# Mutating a nanobody against a DUF4180 domain-containing protein

The target is a DUF4180 domain-containing protein from Pseudomonadota.

Target sequence: MSDVITTLGNLRVWSCDPNGQHISTEADVNSLIGTAFGERADLVALPAVRLAQNFFDLQTGFAGLLVQKFVNYQLRLAVLGDISSACERSRALKDFVYESNLGSSCWFLGDLEDLGRKLV

Starting nanobody, numbered sequentially along the chain: QVQLVESGGGLVQAGGSLRLSCAASGSISSNVLMGWYRQAPGKQRELVATIDNSDLKLYADSVKGRFTISRDNAKNTVYLQMNSLKPEDTAVYYCRHLETYYLILSQYWGQGTQVTVSS

The two are predicted to dock like this:
């Protein structure tokens, strides 16, 4: 699957290729934001398999950095895929995912179909 | 509380250059996105350029290659170097300082500085 720009619920969505590079550093986040800006995306749908372990280990601060950057640029994030094993190993992550899904800045969803339903 | 003071606007002929400055003062957060916006008469305010604390710089397509955003952290000042100016760049230019703290946005604007580019 390659990168795809599509429209869901009046939003321009950049659906990222699950086979792309892992996102583990601030430079990687900056690259995502730069590409999203150039594509005029409103939302980035990022496969969970693209995220390195430091995202799921909340003590590293990387998840906070990633989400904060997206909020700063008024860019929404949807993390797509099954993260249930990571949530089982970390109550902090499970709580973070629950709280994030109550808001509008960062969602953890199964797939693009779920994202489409969230946006309607 | 943040105050922003813009300077450097003026009248210039097409092809010329101007450098805008935006000095920030007051209680400044470390989580800062600074930017320049512009508004021409009868038009909506539009983004020109942004710079964040990690030095990520983004530009509107209409100014890419002609404008350069930069900052001096010691002076809490952001600059916009505007080269190869066109009449279409005529607008009031506003500095925006955006602080984000745990998803709470605090937005501050300067008073604006007029840039007029004559043909």
């Amino acid at each position: 699957m390659s990168d795809v720009i599509t429209t869901l619920g009046n939003l321009r969505v950049w659906s990222c290729d699950p086979n792309g590079q892992h996102i583990s550093t601030e430079a990687d986040v900056n690259s995502l934001i730069g590409t999203a800006f150039g594509e005029r995306a409103d939302l980035v749908a990022l496969p969970a398999v693209r995220l390195a372990q430091n995202f799921f280990d909340l003590q590293t601060g990387f998840a906070g950095l990633l989400v904060q950057k997206f909020v700063n640029y008024q860019l929404r994030l949807a993390v797509l895929g099954d993260i249930s094993s990571a949530c089982e190993r970390s109550r902090a992550l499970k709580d973070f995912v629950y709280e994030s899904n109550l808001g509008s800045s960062c969602w953890f969803l199964g797939d693009l179909e779920d994202l489409g339903r969230k946006l309607v | 509380q943040v105050q922003l003071v813009e300077s450097g606007g003026g009248l210039v002929q097409a092809g010329g250059s101007l450098r805008l400055s935006c000095a920030a003062s007051g209680s400044i957060s470390s989580n800062v996105l600074m930017g320049w916006y512009r508004q021409a008469p009868g038009k909506q305010r539009e983004l020109v350029a942004t710079i964040d604390n990690s030095d990520l710089k983004l530009y509107a397509d209409s100014v890419k290659g002609r404008f350069t955003i930069s900052r001096d952290n010691a002076k809490n000042t952001v600059y916009l170097q505007m080269n190869s100016l066109k009449p279409e760049d005529t607008a009031v230019y506003y500095c925006r300082h955006l602080e984000t703290y745990y998803l709470i946005l605090s937005q501050y604007w300067g008073q604006g500085t007029q840039v007029t580019v004559s043909s």

All structures and binding effects here are computed predictions, not measurements.

Mutant 1. The nanobody receives L33A in CDR1 and L105Y in CDR3. L33 rests against the target's Y73, while L105 only grazes the target's V71. The pair is predicted to be very harmful, and the mutant has no reliable docked position. Alanine may be too short to reach Y73, or tyrosine too bulky for its spot, but the two effects can't be separated.

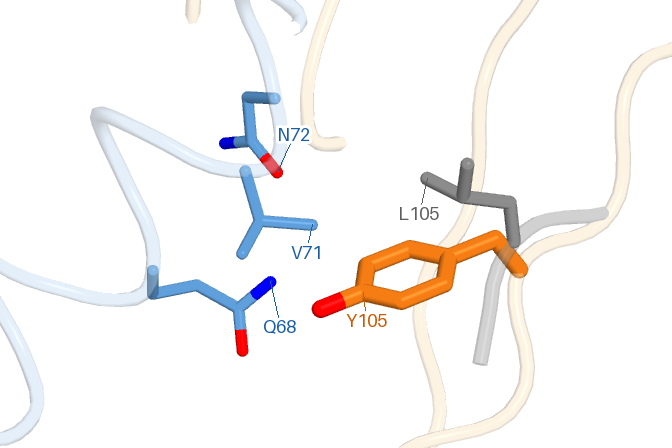
L105Y overlaid on the starting pose near the target's Q68, V71 and N72, with the old side chain in gray, the new one in orange and target residues in blue. Here and below, any dashes link polar atoms that lie close in one sampled model; the text goes by what most predictions agree on, which may be fewer bonds.

Mutant 2. L33Y and L105W put aromatic rings in place of the same two leucines, which sit by the target's Y73 and V71 respectively. Again the prediction is severe harm, so the starting design remains the current lead. With no trustworthy pose, there are no new contacts to inspect. Large, rigid rings may not fit where leucine does.

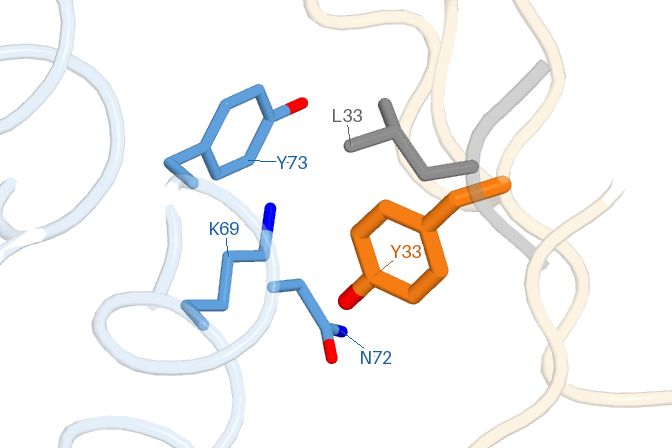
L33Y beside the target's K69, N72 and Y73.

Mutant 3. L58W in CDR2 comes with T100Y in CDR3. L58 lies against the target's F37 and Y73, and T100 touches the target's Q68 and hydrogen-bonds to its N72. Together they are predicted to be highly harmful. The complex no longer settles convincingly, perhaps because tryptophan crowds the two target rings or because tyrosine can't reproduce threonine's short-reach hydrogen bond.

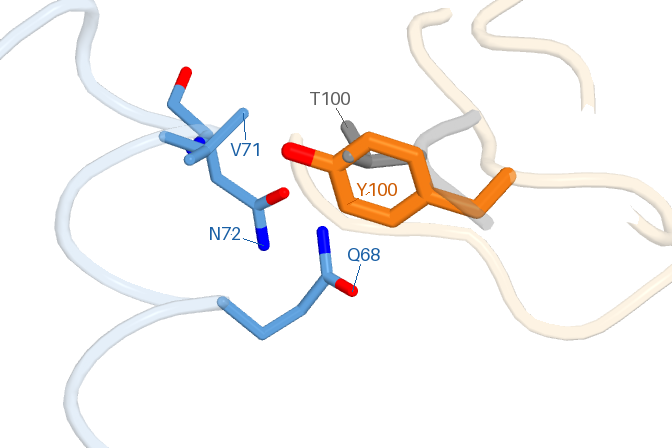
T100Y overlaid on the starting pose, with the target's Q68, V71 and N72.

Mutant 4. L58D and Y102E introduce acidic side chains. L58 is the CDR2 contact for the target's F37 and Y73, whereas Y102 in CDR3 just brushes the target's Q68. This combination is predicted to be very harmful, leaving the binding mode uncertain. Aspartate is a plausible culprit, since shielding a charge from water against aromatic rings is costly, but the glutamate may contribute too.

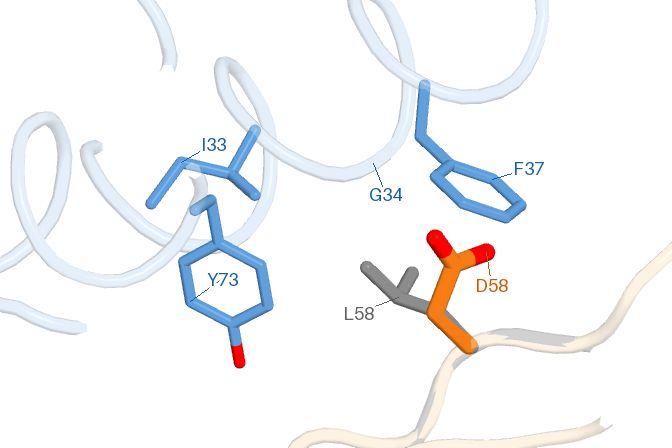
L58D overlaid on the starting pose, with the target's I33, G34, F37 and Y73.

Mutant 5. L33H is paired with L56F in CDR2. Both nanobody leucines touch the target's Y73, and L56 also nestles against the target's N30 and I33. The predicted effect is strongly harmful, and no dependable pose emerges. Each mutation swaps a branched aliphatic group for a flat ring, so a mismatch of shape around Y73 is one possible reason.

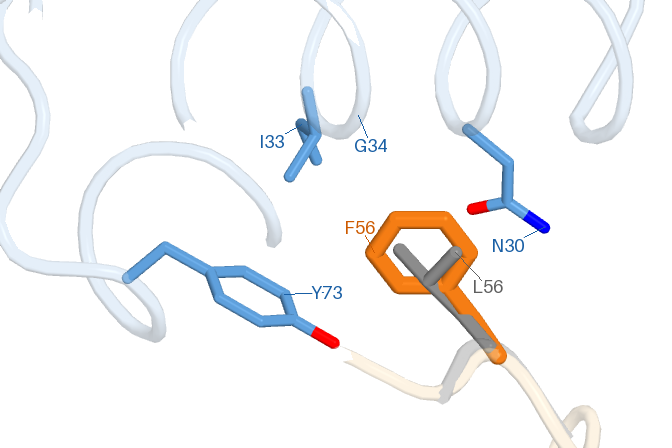
L56F overlaid on the starting pose, with the target's N30, I33, G34 and Y73.

Mutant 6. Q107S shortens a CDR3 residue that has no lasting contact with the target. It is predicted to be helpful, and this mutant becomes the current lead. The serine doesn't engage the target either, but the nanobody's T100 gains a hydrogen bond to the target's Q68. The benefit is probably indirect, perhaps a small shift in how CDR3 sits.

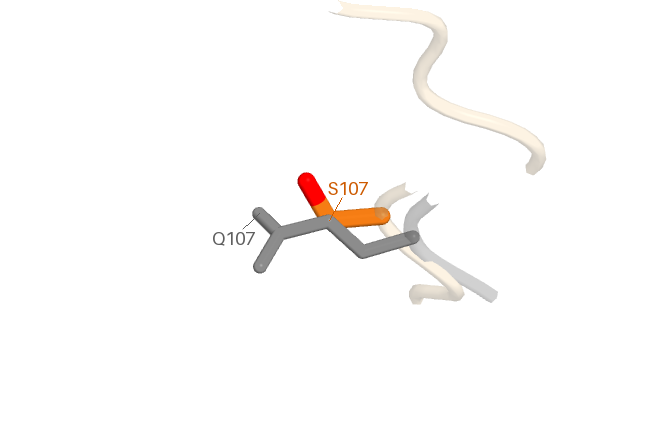
Q107S, with no target residue near enough to be drawn.

Mutant 7. L56I changes only the branching of the side chain that meets the target's N30, I33 and Y73. On its own, it is predicted to be severely harmful. The nanobody can no longer be placed with confidence. Isoleucine matches leucine in size and greasiness but branches closer to the backbone, so this site seems to depend on leucine's particular shape.

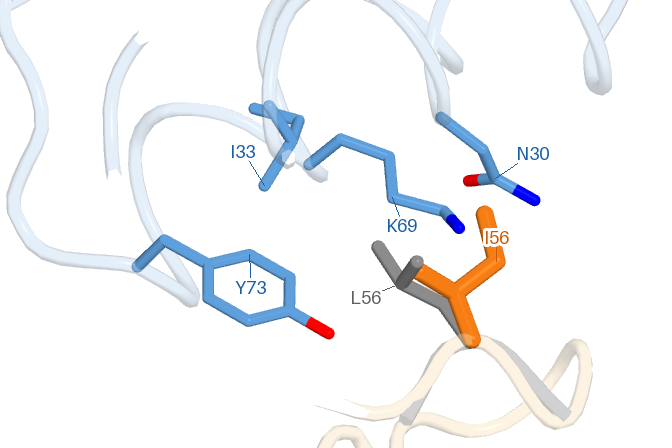
L56I overlaid on the lead's pose, with the target's N30, I33, K69 and Y73.

Mutant 8. T50W and L58A enlarge one CDR2 residue and shrink another. T50 makes only glancing contact with the target's Y73, while L58 sits against both F37 and Y73. The exchange is predicted to be very harmful, and it yields no credible complex. Alanine presumably gives up the contact with the two rings, and tryptophan may add a clash instead of filling the gap.

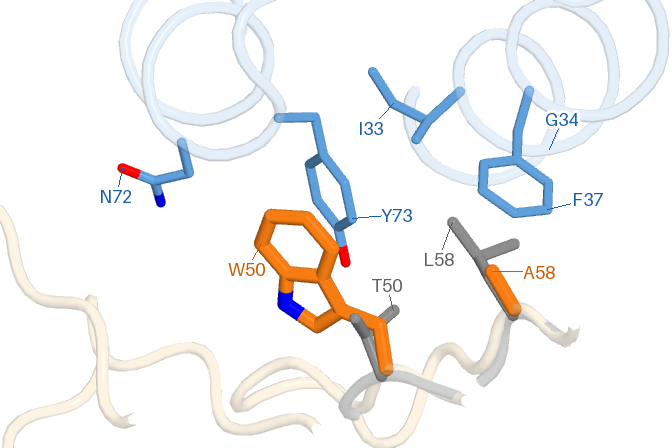
L58A and T50W overlaid on the lead's pose, with the target's I33, G34, F37, N72 and Y73.

Mutant 9. I28T in CDR1 accompanies L103S in CDR3. I28 has no steady partner on the target, and L103 leans on the target's V71. The pair is predicted to be harmless, with about the same result as the current lead, which stays in place. Neither new residue holds a target contact. The nanobody's T100 loses its hydrogen bonds to the target's Q68 and N72, while its V32 now meets N72. That gain may offset the losses, or the lost contacts may matter little.

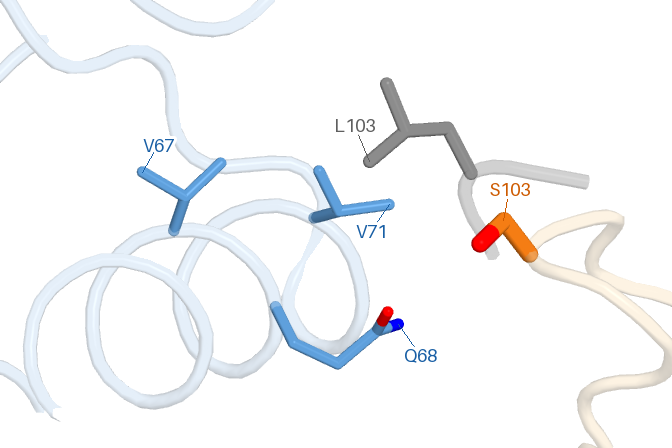
L103S near the target's V67, Q68 and V71.

Mutant 10. L58R puts a long, positively charged side chain in place of the leucine against the target's F37 and Y73. The prediction is that this is very harmful, and no reliable pose remains. Arginine can pair with aromatic rings in other settings, but this spot seems to need a nonpolar group of leucine's size. Because the mutation comes alone, the damage can be assigned to position 58.

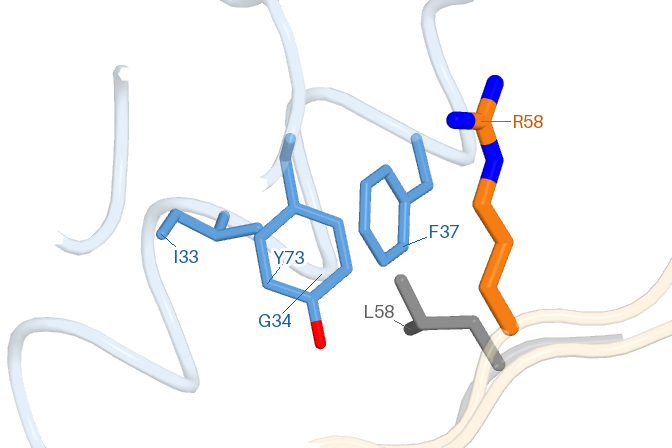
L58R beside the target's I33, G34, F37 and Y73.

Mutant 11. N53T in CDR2 is combined with Y102G in CDR3. N53 makes no persistent target contact, and in the current lead Y102 hydrogen-bonds to the target's Q68 through its backbone. The two are predicted to be helpful, and both join Q107S in the lead. T53 stays off the target, and G102 keeps the backbone bond, which needs no side chain. The nanobody's V32 now touches the target's N72 and its L105 reaches Q74, while T100 loses its hydrogen bonds to Q68 and N72. Glycine's flexibility may let CDR3 resettle, though N53T could equally be responsible.

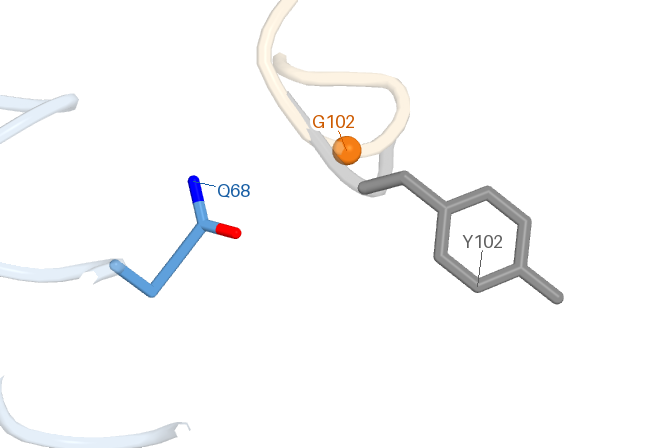
Y102G next to the target's Q68.

Mutant 12. I28T and L33I both alter CDR1, where I28 has no regular target contact and L33 lies against the target's Y73. This pairing is predicted to be highly harmful, with no convincing docked arrangement. I28T was tolerated in mutant 9, which might point to L33I, but the companion mutation and the lead have both changed since then. The contacts don't settle the cause.

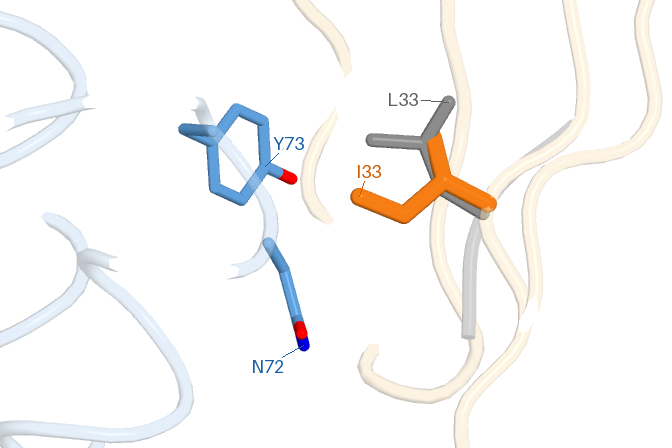
L33I overlaid on the lead's pose, with the target's N72 and Y73.

Mutant 13. N31W and L33I are another CDR1 pair. N31 has no stable hold on the target, and L33 is still the contact for the target's Y73. This time the mutations are predicted to be helpful, and the current lead takes on both. The nanobody's I33 touches the target's N72 as well as Y73, and its L105 also gains contact with N72. W31 makes no steady target contact. Since L33I on the same lead fares so differently beside I28T, its value seems to depend on the rest of the loop, whose shape the tryptophan may influence.

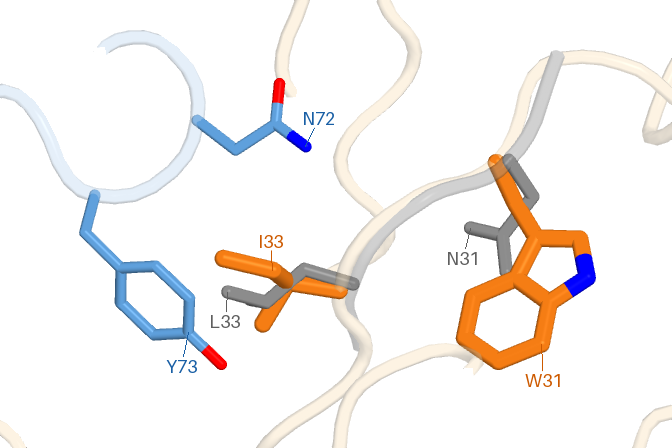
L33I and N31W, with the target's N72 and Y73.

Mutant 14. L56S and L105V trim two nanobody leucines. L56 fits against the target's N30, I33 and Y73, and L105 by now contacts the target's N72 and Q74. Heavy harm is predicted, and the pose becomes unreliable. Both mutations probably remove useful packing. Given that even isoleucine is poorly tolerated at 56, serine could be enough to explain the result, so little can be said about L105V.

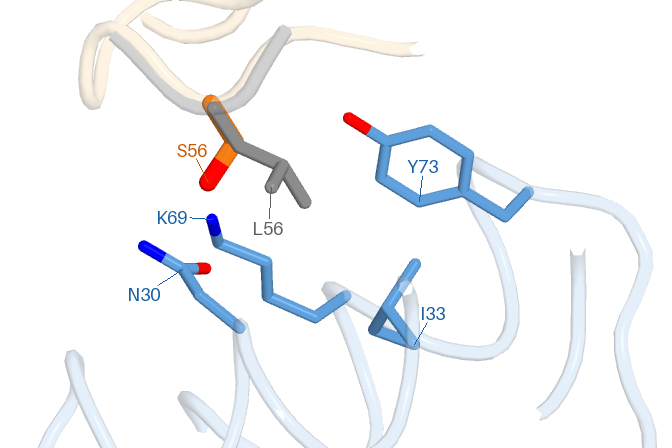
L56S overlaid on the lead's pose, with the target's N30, I33, K69 and Y73.

Mutant 15. V32N makes a polar residue of the CDR1 valine that rests on the target's N72. It is predicted to be very harmful. A pose is still obtained, but the nanobody's N32 has no steady target contact, and its L105 also lets go of N72. T100 now touches and hydrogen-bonds to N72, without making up the loss. Although N72 is polar, it appears to be better served here by snug nonpolar neighbors.

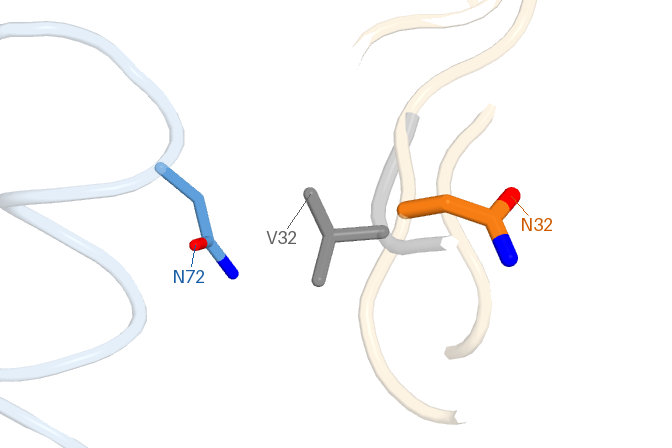
V32N near the target's N72.

Mutant 16. S54T and L58T place two threonines in CDR2. S54 touches the target's E26 and hydrogen-bonds to its N30 and K69, while L58 covers its F37 and Y73. The pair is predicted to be strongly harmful, and no well-defined complex results. Threonine keeps serine's hydroxyl, but its extra methyl may crowd position 54. At 58 it is shorter and more polar than leucine, which alone might account for the outcome.

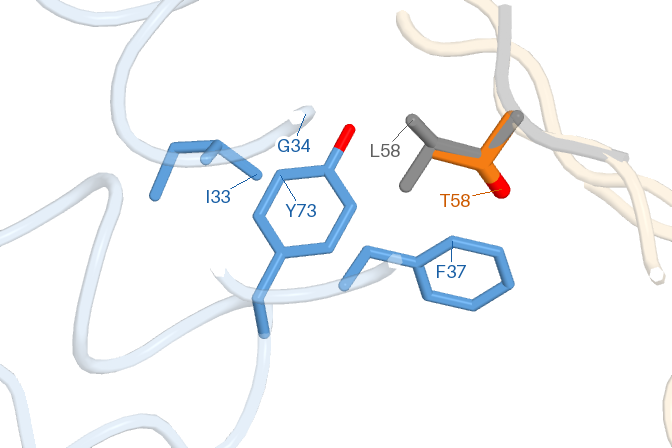
L58T overlaid on the lead's pose, with the target's I33, G34, F37 and Y73.

The best design overall is mutant 13, which carries N31W, L33I, N53T, Y102G and Q107S. Its interface is modelled with confidence, and it is predicted to bind far better than the starting nanobody.

Final sequence: QVQLVESGGGLVQAGGSLRLSCAASGSISSWVIMGWYRQAPGKQRELVATIDTSDLKLYADSVKGRFTISRDNAKNTVYLQMNSLKPEDTAVYYCRHLETYGLILSSYWGQGTQVTVSS

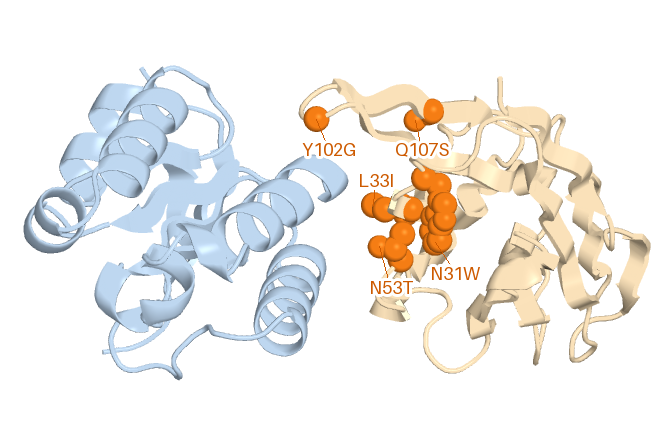
The final complex, with the target in pale blue, the nanobody in pale orange and the side chains that differ from the start as orange spheres.

So what does this target want from a binder? The predictions favor close aliphatic packing on its helical surface, centered on Y73. The nanobody's L56 meets the target's N30, I33 and Y73, its L58 meets F37 and Y73, and its framework L47 also rests on F37. Leucine is the preferred residue at 56 and 58. Every mutant that changes either is predicted to be much worse, including L56I and L58R alone.

Beside that patch, the modelled interface relies on polar CDR2 residues. D52 forms a salt bridge with the target's K69 and a hydrogen bond with Y73, and S54 hydrogen-bonds to N30 and K69. Neither D52 nor L47 is mutated here, and S54 only in a pair, so the case for keeping them rests mainly on their contacts.

Around the target's N72, the predictions favor nonpolar side chains: valine at nanobody position 32, leucine at 105, and isoleucine at 33 when W31 accompanies it. CDR3 looks more forgiving in places. Position 102 bonds to the target's Q68 through its backbone and can be glycine, T100's hydrogen bonds come and go, and L103's contact with V71 appears dispensable.

The changes that the predictions discourage are charge at 58, a different size or branching at 56 or 58, asparagine at 32 and, less certainly, rings or alanine at 33. Every predicted improvement includes a mutation at a position with no steady target contact, so the favored approach is to preserve the central contacts and vary the loop residues around them.